# Reading a Minibinder Interface on Acylphosphatase

The target is acylphosphatase from Lactobacillales.

Target sequence: MKHLSINVDGLVQGVGFRYSTLQVAVELGVTGTVRNELDGSVSIEAEAPQKELYIFLNRVKSSPSPFGKVRKLDYTFSDDLQHYKKFTVIG

Starting binder sequence: MRLEEEVRRDFEELERLLRRILREIKRSPLSRKDKRELYKFFKSMLKQAEREFREFMRREPTEEDLREYREQLRLRYEINKDFQRSVLQ

This is the structural model for those sequences.
Amino acid sequence: MKHLSINVDGLVQGVGFRYSTLQVAVELGVTGTVRNELDGSVSIEAEAPQKELYIFLNRVKSSPSPFGKVRKLDYTFSDDLQHYKKFTVIG
Amino acid sequence: MRLEEEVRRDFEELERLLRRILREIKRSPLSRKDKRELYKFFKSMLKQAEREFREFMRREPTEEDLREYREQLRLRYEINKDFQRSVLQ
């Protein structure tokens, strides 16, 4: 189990990005959160086995929404687990 | 070197990495279920990347389009290089 933090910039707010990310997370068994940030970016926190997190990361990079476009993506893996029970859209 | 040639070279590096990842998945000590899931995912991504590259270059992209696409290729490369090191090696 690993923790993955992602921040994405681009056409990622107002395009169904958060809800499409939720759908991908449920498909992969990923727990965590996704939120819009005031600066127009989207932040994601995700927990799962590391191999599943790389699948999740690649799908986020390609934009899970057909209306979205990821222009920039920053990510960090860690062992500091928050122990999320489900994947939640929180802002 | 022209920007088009740099983009083609970067794509070829990504293509080589993804093909190597596919071989390494097959030889890995991962479970049969994990190998199947990962192989299917990376094979699909490779095919999509090849199609997208061909369509992108056919449309005679501008210099700005080429620079943006190159950054996208580099990002994809970095993510999957990290996967290779962290999961397969």

Every structure and every outcome below is computed: effects come from the interface score of a structure prediction model, and no experiment has confirmed them.

## Around Leu57, Asn58 and Lys61

Round 1 takes the starting design and makes one edit, I79H, in the binder's third helix. With I79H, this binder is predicted to grip the target far worse, so Ile79 stays. Ile79 rests against the target's Leu57, Lys61 and Tyr75. His79 makes only faint contact with Tyr54 and Phe77, and the whole binder settles in a different pose. A likely reason is that His is more polar than Ile and suits this largely nonpolar contact less well.

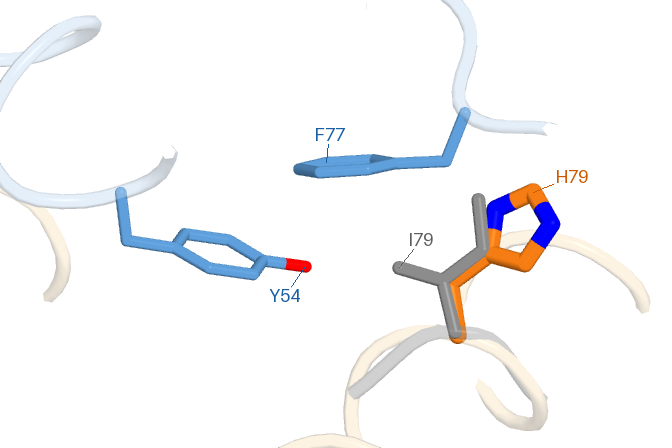
Close-up of I79H, with the old binder laid onto the new pose: old side chain gray, new one orange, and the target's Tyr54 and Phe77 blue. Each close-up shows one of several predicted models, with close polar atoms joined by dashes; the description keeps to bonds found in a majority of the models.

Round 2 moves to the second helix with M45Q. The M45Q variant should bind the target far less tightly than the best design so far, and Met45 is kept. Met45 lies against the target's Asn58, while Gln45 only grazes it. Losses appear elsewhere too: the binder's Glu37 no longer touches Ile55, and its Arg76 pulls away from Lys61. Gln is more polar than Met, which may weaken the contact here, though the model doesn't show how that would lead to the more distant losses.

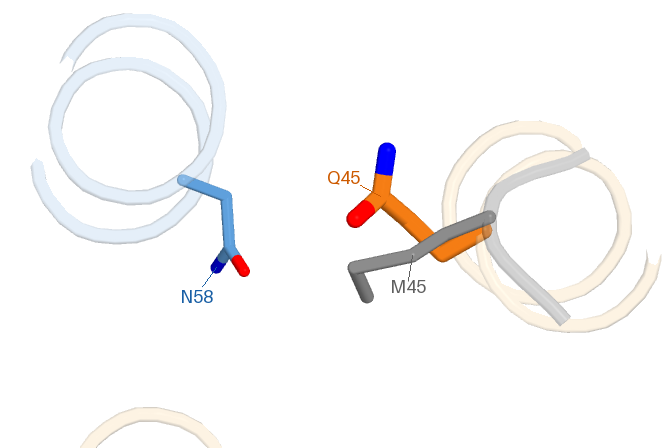
Close-up of M45Q, with the target's Asn58 drawn.

Round 3 tries Q72S, in the third helix. The binder bearing Q72S is predicted to outperform the best design so far, so Ser72 is carried forward. Gln72 hydrogen-bonds to the target's Lys61 and to the backbone of Val70 and Arg71. Ser72 keeps only the bond to Lys61. Counting hydrogen bonds would suggest a loss, so the contacts at this position don't explain the gain.

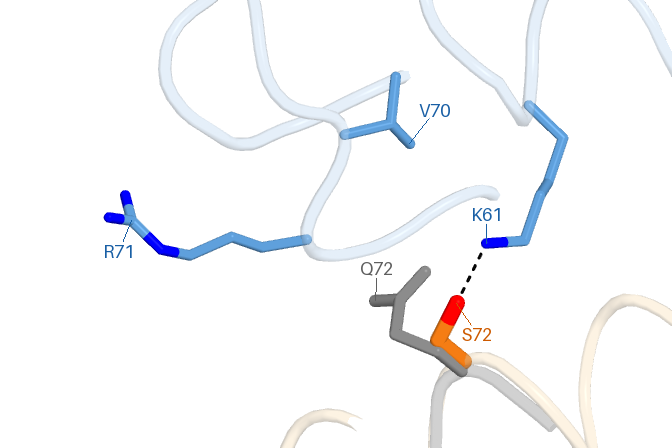
Close-up of Q72S, with the target's Lys61, Val70 and Arg71 drawn.

## Along Lys51, Tyr54 and Ile55

Round 4 combines three edits: D34E in the second helix, with S86R and V87F near the end of the third. With D34E, S86R and V87F, this binder is predicted to grip the target far worse, and none is kept. Glu34 preserves Asp34's salt bridge with the target's Lys51 but not its closer contact there. Arg86 lies only loosely near Gln50, Tyr54 and Phe77, where Ser86 had rested on Tyr54. Phe87 still touches Lys51 but gives up Val87's contacts with Gln50 and Tyr54. The binder's Glu37 and Leu38 also lose Ile55, while its Glu68 gains contact with Arg71. One possible factor is the larger size of all three new side chains, but the trio can't be separated.

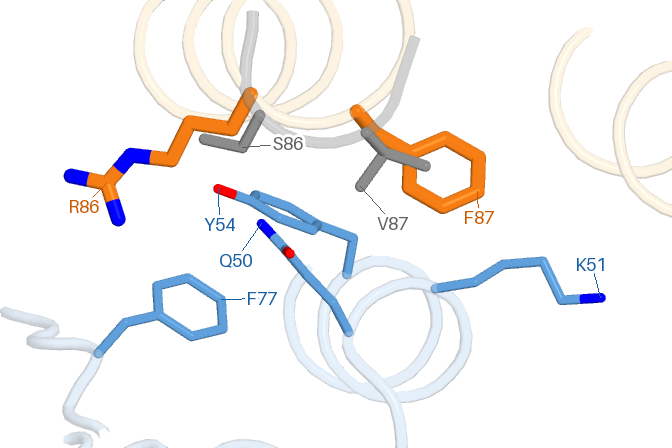
Close-up of V87F and S86R, with the target's Gln50, Lys51, Tyr54 and Phe77 drawn.

Round 5 joins F41V in the second helix to S72N and F83Y in the third. The F41V, S72N, F83Y variant should bind the target far less tightly than the best design so far, which is unchanged. Phe41 touches the target's Ile55, Asn58 and Arg59; Ser72 bonds to Lys61; Phe83 rests on Tyr54. The model can't place the edited binder reliably, so there are no new contacts to read. Val is much smaller than Phe and may leave part of that first contact unfilled, but the blame can't be assigned to any one edit.

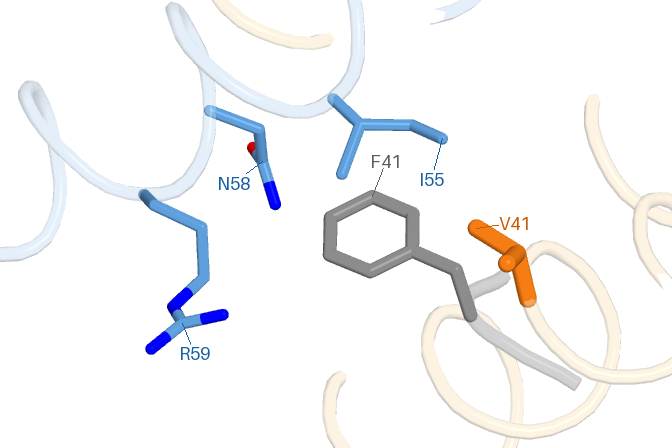
Close-up of F41V, with the target's Ile55, Asn58 and Arg59 drawn.

Round 6 tests F41L together with I79Y and D82W. The binder bearing F41L, I79Y and D82W is predicted to underperform the best design so far by a wide margin, and all three edits are dropped. Asp82 touches the target's Tyr54 and hydrogen-bonds to Tyr75. Trp has no acidic group to offer Tyr75, which may contribute. Phe41 and Ile79 are altered at the same time, however, and again the predicted placement is too uncertain to interpret.

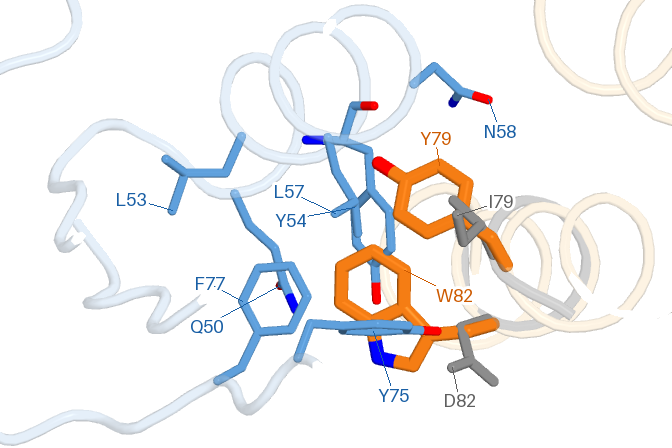
Close-up of I79Y and D82W, with the variant laid onto the earlier design's pose and the target's Gln50, Leu53, Tyr54, Leu57, Asn58, Tyr75 and Phe77 drawn.

Round 7 isolates position 34 with D34L. With D34L, this binder is predicted to grip the target far worse, so Asp34 remains. Asp34 forms a salt bridge with the target's Lys51, despite sitting near the acidic Glu52. Leu has no charge with which to pair with Lys51, and that loss is the plainest candidate for the drop. The model gives no dependable pose for the variant.

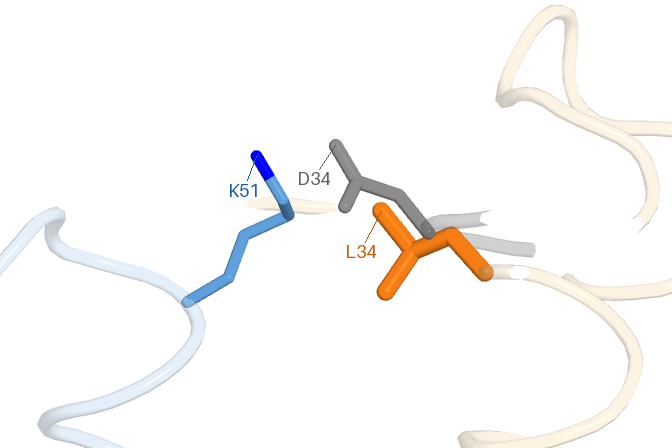
Close-up of D34L, with the target's Lys51 drawn.

Round 8 makes three edits in the third helix: L75I, I79M and F83Y. The L75I, I79M, F83Y variant should bind the target far less tightly than the best design so far, and the original residues stay. Leu75 touches the target's Lys61, Ile79 covers Leu57, Lys61 and Tyr75, and Phe83 rests on Tyr54. These swaps look mild, since most of the nonpolar character survives. With no trustworthy pose, the contacts can't say which edit matters.

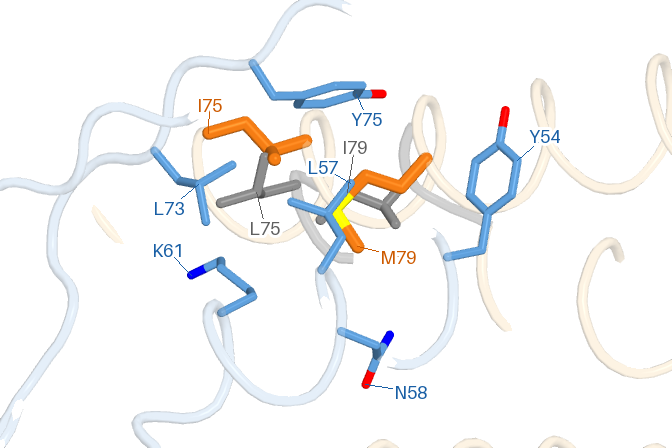
Close-up of I79M and L75I, with the target's Tyr54, Leu57, Asn58, Lys61, Leu73 and Tyr75 drawn.

Round 9 changes three acidic residues: D34R, E37K and E68D. The binder bearing D34R, E37K and E68D is predicted to underperform the best design so far, again by a wide margin, and it is set aside. Asp34 pairs with the target's Lys51, and Glu68 with Lys69 and Arg71. Glu37 touches Ile55 while sitting near Glu52. Arg34 would bring positive charge towards Lys51, a probable source of repulsion, although the other edits may contribute and the pose is unreliable.

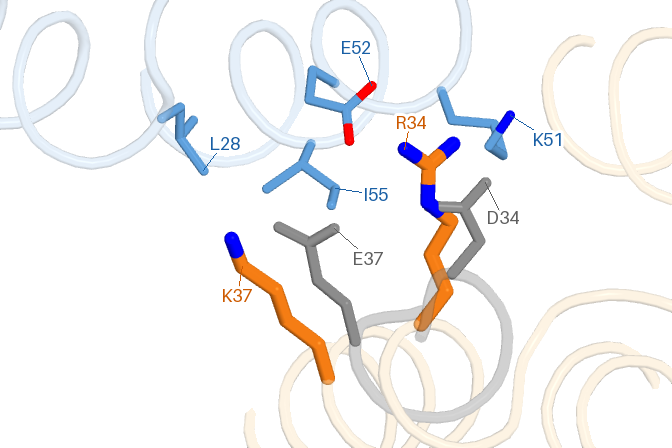
Close-up of D34R and E37K, with the target's Leu28, Lys51, Glu52 and Ile55 drawn.

## Around Gln50, Tyr54 and Asn58

Round 10 returns to position 87 with V87M alone. With V87M, this binder is predicted to grip the target worse, though not drastically so, and Val87 is retained. Met87 touches the same target residues as Val87: Gln50, Lys51 and Tyr54. The binder's Glu37 even gains a salt bridge with Lys51, and its Ser86 a hydrogen bond to Tyr54. The listed contacts therefore don't account for the decline.

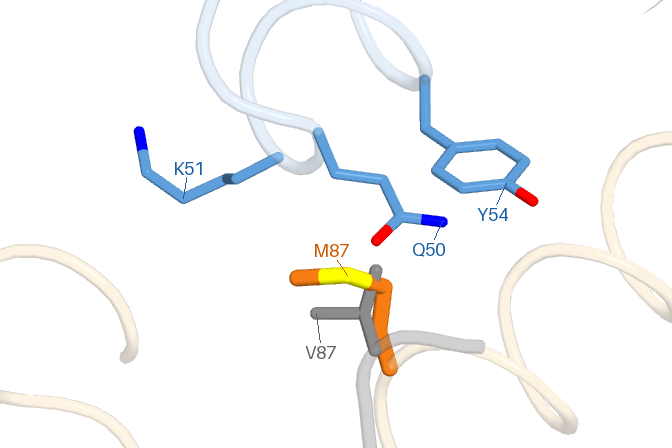
Close-up of V87M, with the target's Gln50, Lys51 and Tyr54 drawn.

Round 11 combines D34Q with R76F and N80Y. The D34Q, R76F, N80Y variant should bind the target far less tightly than the best design so far, which stands. Arg76 hydrogen-bonds to the target's Asn58 and Ser62 and lies along Lys61, despite their like charges. Asn80 also bonds to Asn58. Phe76 can't make side-chain hydrogen bonds, which may hurt here, but Asp34's charge is removed in the same round and no pose is reliable.

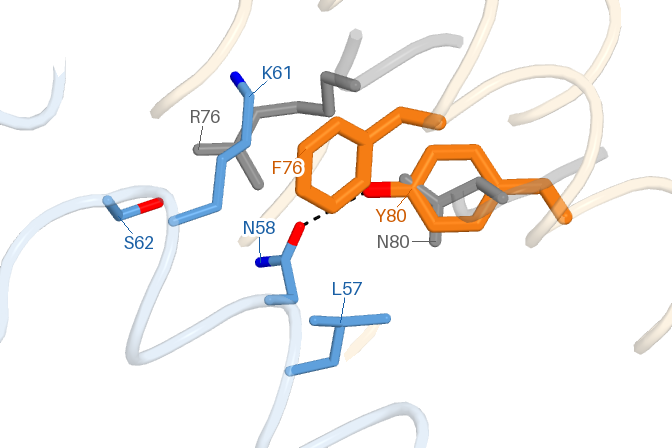
Close-up of R76F and N80Y, with the target's Leu57, Asn58, Lys61 and Ser62 drawn.

Round 12 keeps D34Q in the mix, now with I79W and N80S. The binder bearing D34Q, I79W and N80S is predicted to underperform the best design so far by a wide margin, and none of its edits is adopted. Gln34 is neutral, so it can't form Asp34's salt bridge with the target's Lys51. That may be part of the problem, but Ile79 and Asn80 change as well, and the model doesn't settle on a clear placement.

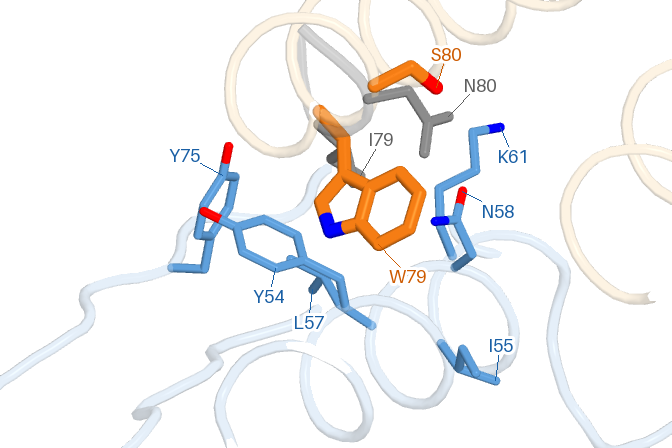
Close-up of I79W and N80S, with the variant laid onto the earlier design's pose and the target's Tyr54, Ile55, Leu57, Asn58, Lys61 and Tyr75 drawn.

Round 13 tests F83H by itself. With F83H, this binder is predicted to grip the target far worse, and Phe83 stays. Phe83 rests on the target's Tyr54. His is also aromatic but is smaller and more polar, so it may be a poorer partner for that surface. The variant's pose is too uncertain to show where His83 goes.

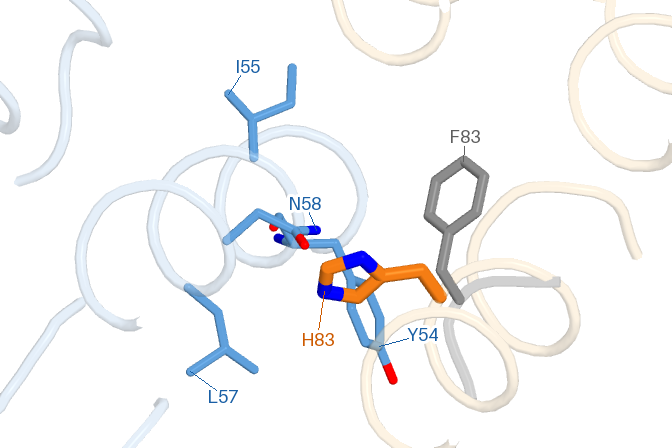
Close-up of F83H, with the variant laid onto the earlier design's pose and the target's Tyr54, Ile55, Leu57 and Asn58 drawn.

## Along Lys61, Lys72 and Glu52

Round 14 brings together Y69K, L75I and S86D, all in the third helix. The Y69K, L75I, S86D variant should bind the target more tightly than the best design so far, and all three edits are carried forward. Position 69 has no steady target contact before or after. Ile75 keeps Leu75's contact with the target's Lys61 and adds Lys72. Asp86 touches Gln50 and Tyr54 and hydrogen-bonds to both, where Ser86 only rested on Tyr54; meanwhile Val87 loses Gln50. Asp's added hydrogen bonds may help, but the gain belongs to the set.

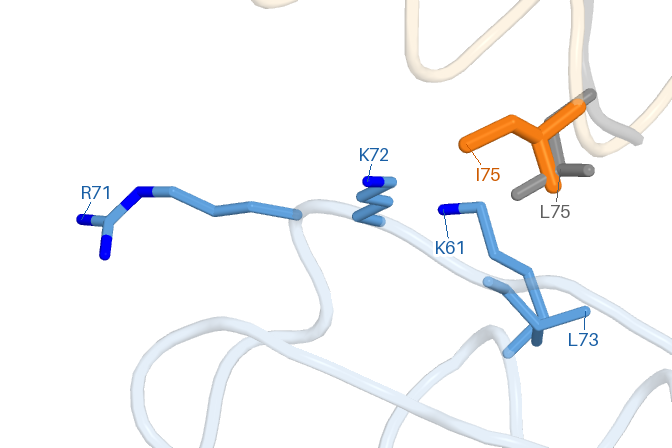
Close-up of L75I, with the target's Lys61, Arg71, Lys72 and Leu73 drawn.

Round 15 makes the single edit E37H. The binder bearing E37H is predicted to perform about like the best design so far, so Glu37 is kept. Both residues touch the target's Ile55. Glu37 sits near Glu52, a like charge, whereas His37 hydrogen-bonds to it. Easing that repulsion might be expected to help, yet the prediction shows no clear benefit.

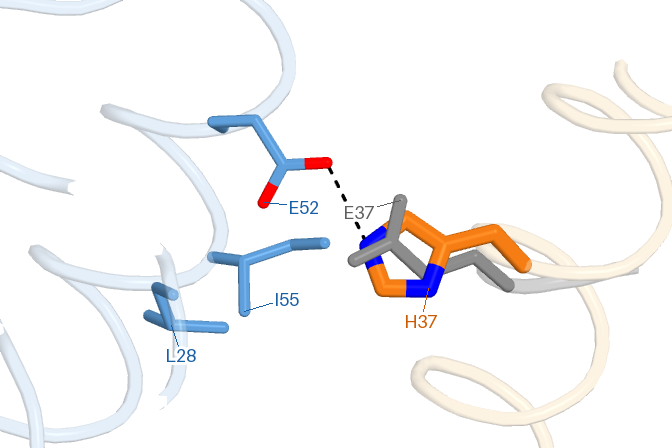
Close-up of E37H, with the target's Leu28, Glu52 and Ile55 drawn.

Round 16 pairs E12R, in the first helix, with S72N and I75L. With E12R, S72N and I75L, this binder is predicted to grip the target far worse, and the edits are discarded. Position 12 has no steady target contact either way. Asn72 barely reaches Lys61, losing Ser72's hydrogen bond, while Leu75 trades Lys72 for Leu73 and keeps Lys61. The lost hydrogen bond may matter, but the three edits aren't separated.

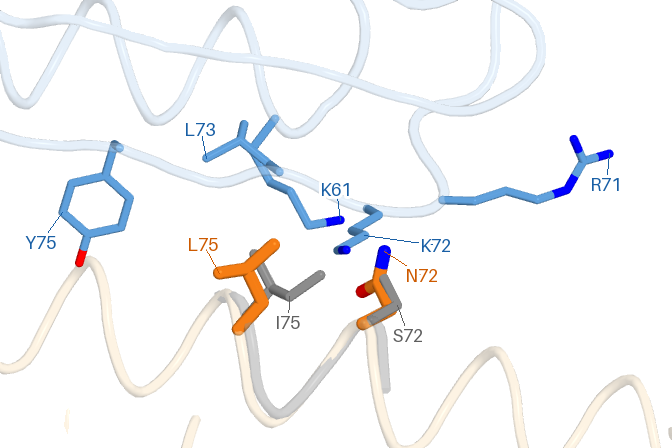
Close-up of I75L and S72N, with the target's Lys61, Arg71, Lys72, Leu73 and Tyr75 drawn.

The overall best is the design from round 14, predicted to bind better than the start. It carries Q72S, Y69K, L75I and S86D.

Final binder sequence: MRLEEEVRRDFEELERLLRRILREIKRSPLSRKDKRELYKFFKSMLKQAEREFREFMRREPTEEDLREKRESLRIRYEINKDFQRDVLQ

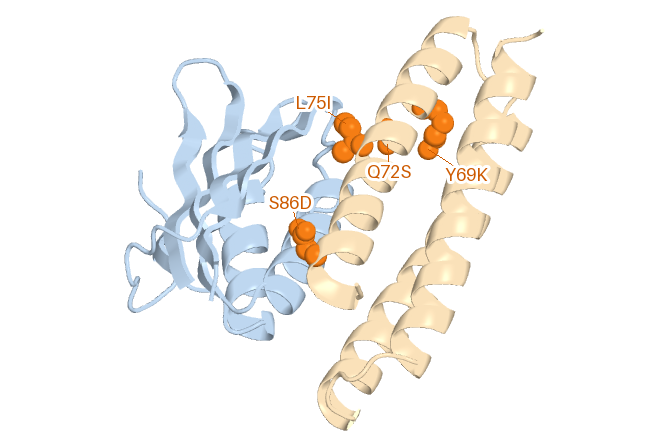
The whole final complex, target pale blue and binder pale orange, with side chains that differ from the start as orange spheres.

## What this target wants from a binder

The predictions favor a nonpolar core facing the target's Tyr54, Ile55, Leu57 and Asn58. The clearest evidence is at Met45, Ile79 and Phe83, where single swaps to Gln or His are each predicted to be far worse. Phe41 also looks worth keeping, though its smaller replacements were tested only alongside other edits. At Val87, even Met is predicted to be worse, so being nonpolar isn't enough there.

Around that core, the predictions favor an acid at position 34 to meet Lys51. Losing the charge with Leu alone is costly, and even Glu fails, though only in company. Glu68 faces Lys69 and Arg71, and Arg76, Asn80 and Asp82 supply hydrogen bonds; keeping them is sensible, but no single edit tests them. Position 37 is more tolerant, accepting Glu or His.

Ser72 is favored over Gln, while Asn there appears only in poor combinations. Ile75 and Asp86 belong to a successful set, so their separate value remains open. The main things to avoid are polar replacements in the core, loss of negative charge opposite Lys51, and the assumption that more contacts always mean a better predicted interface.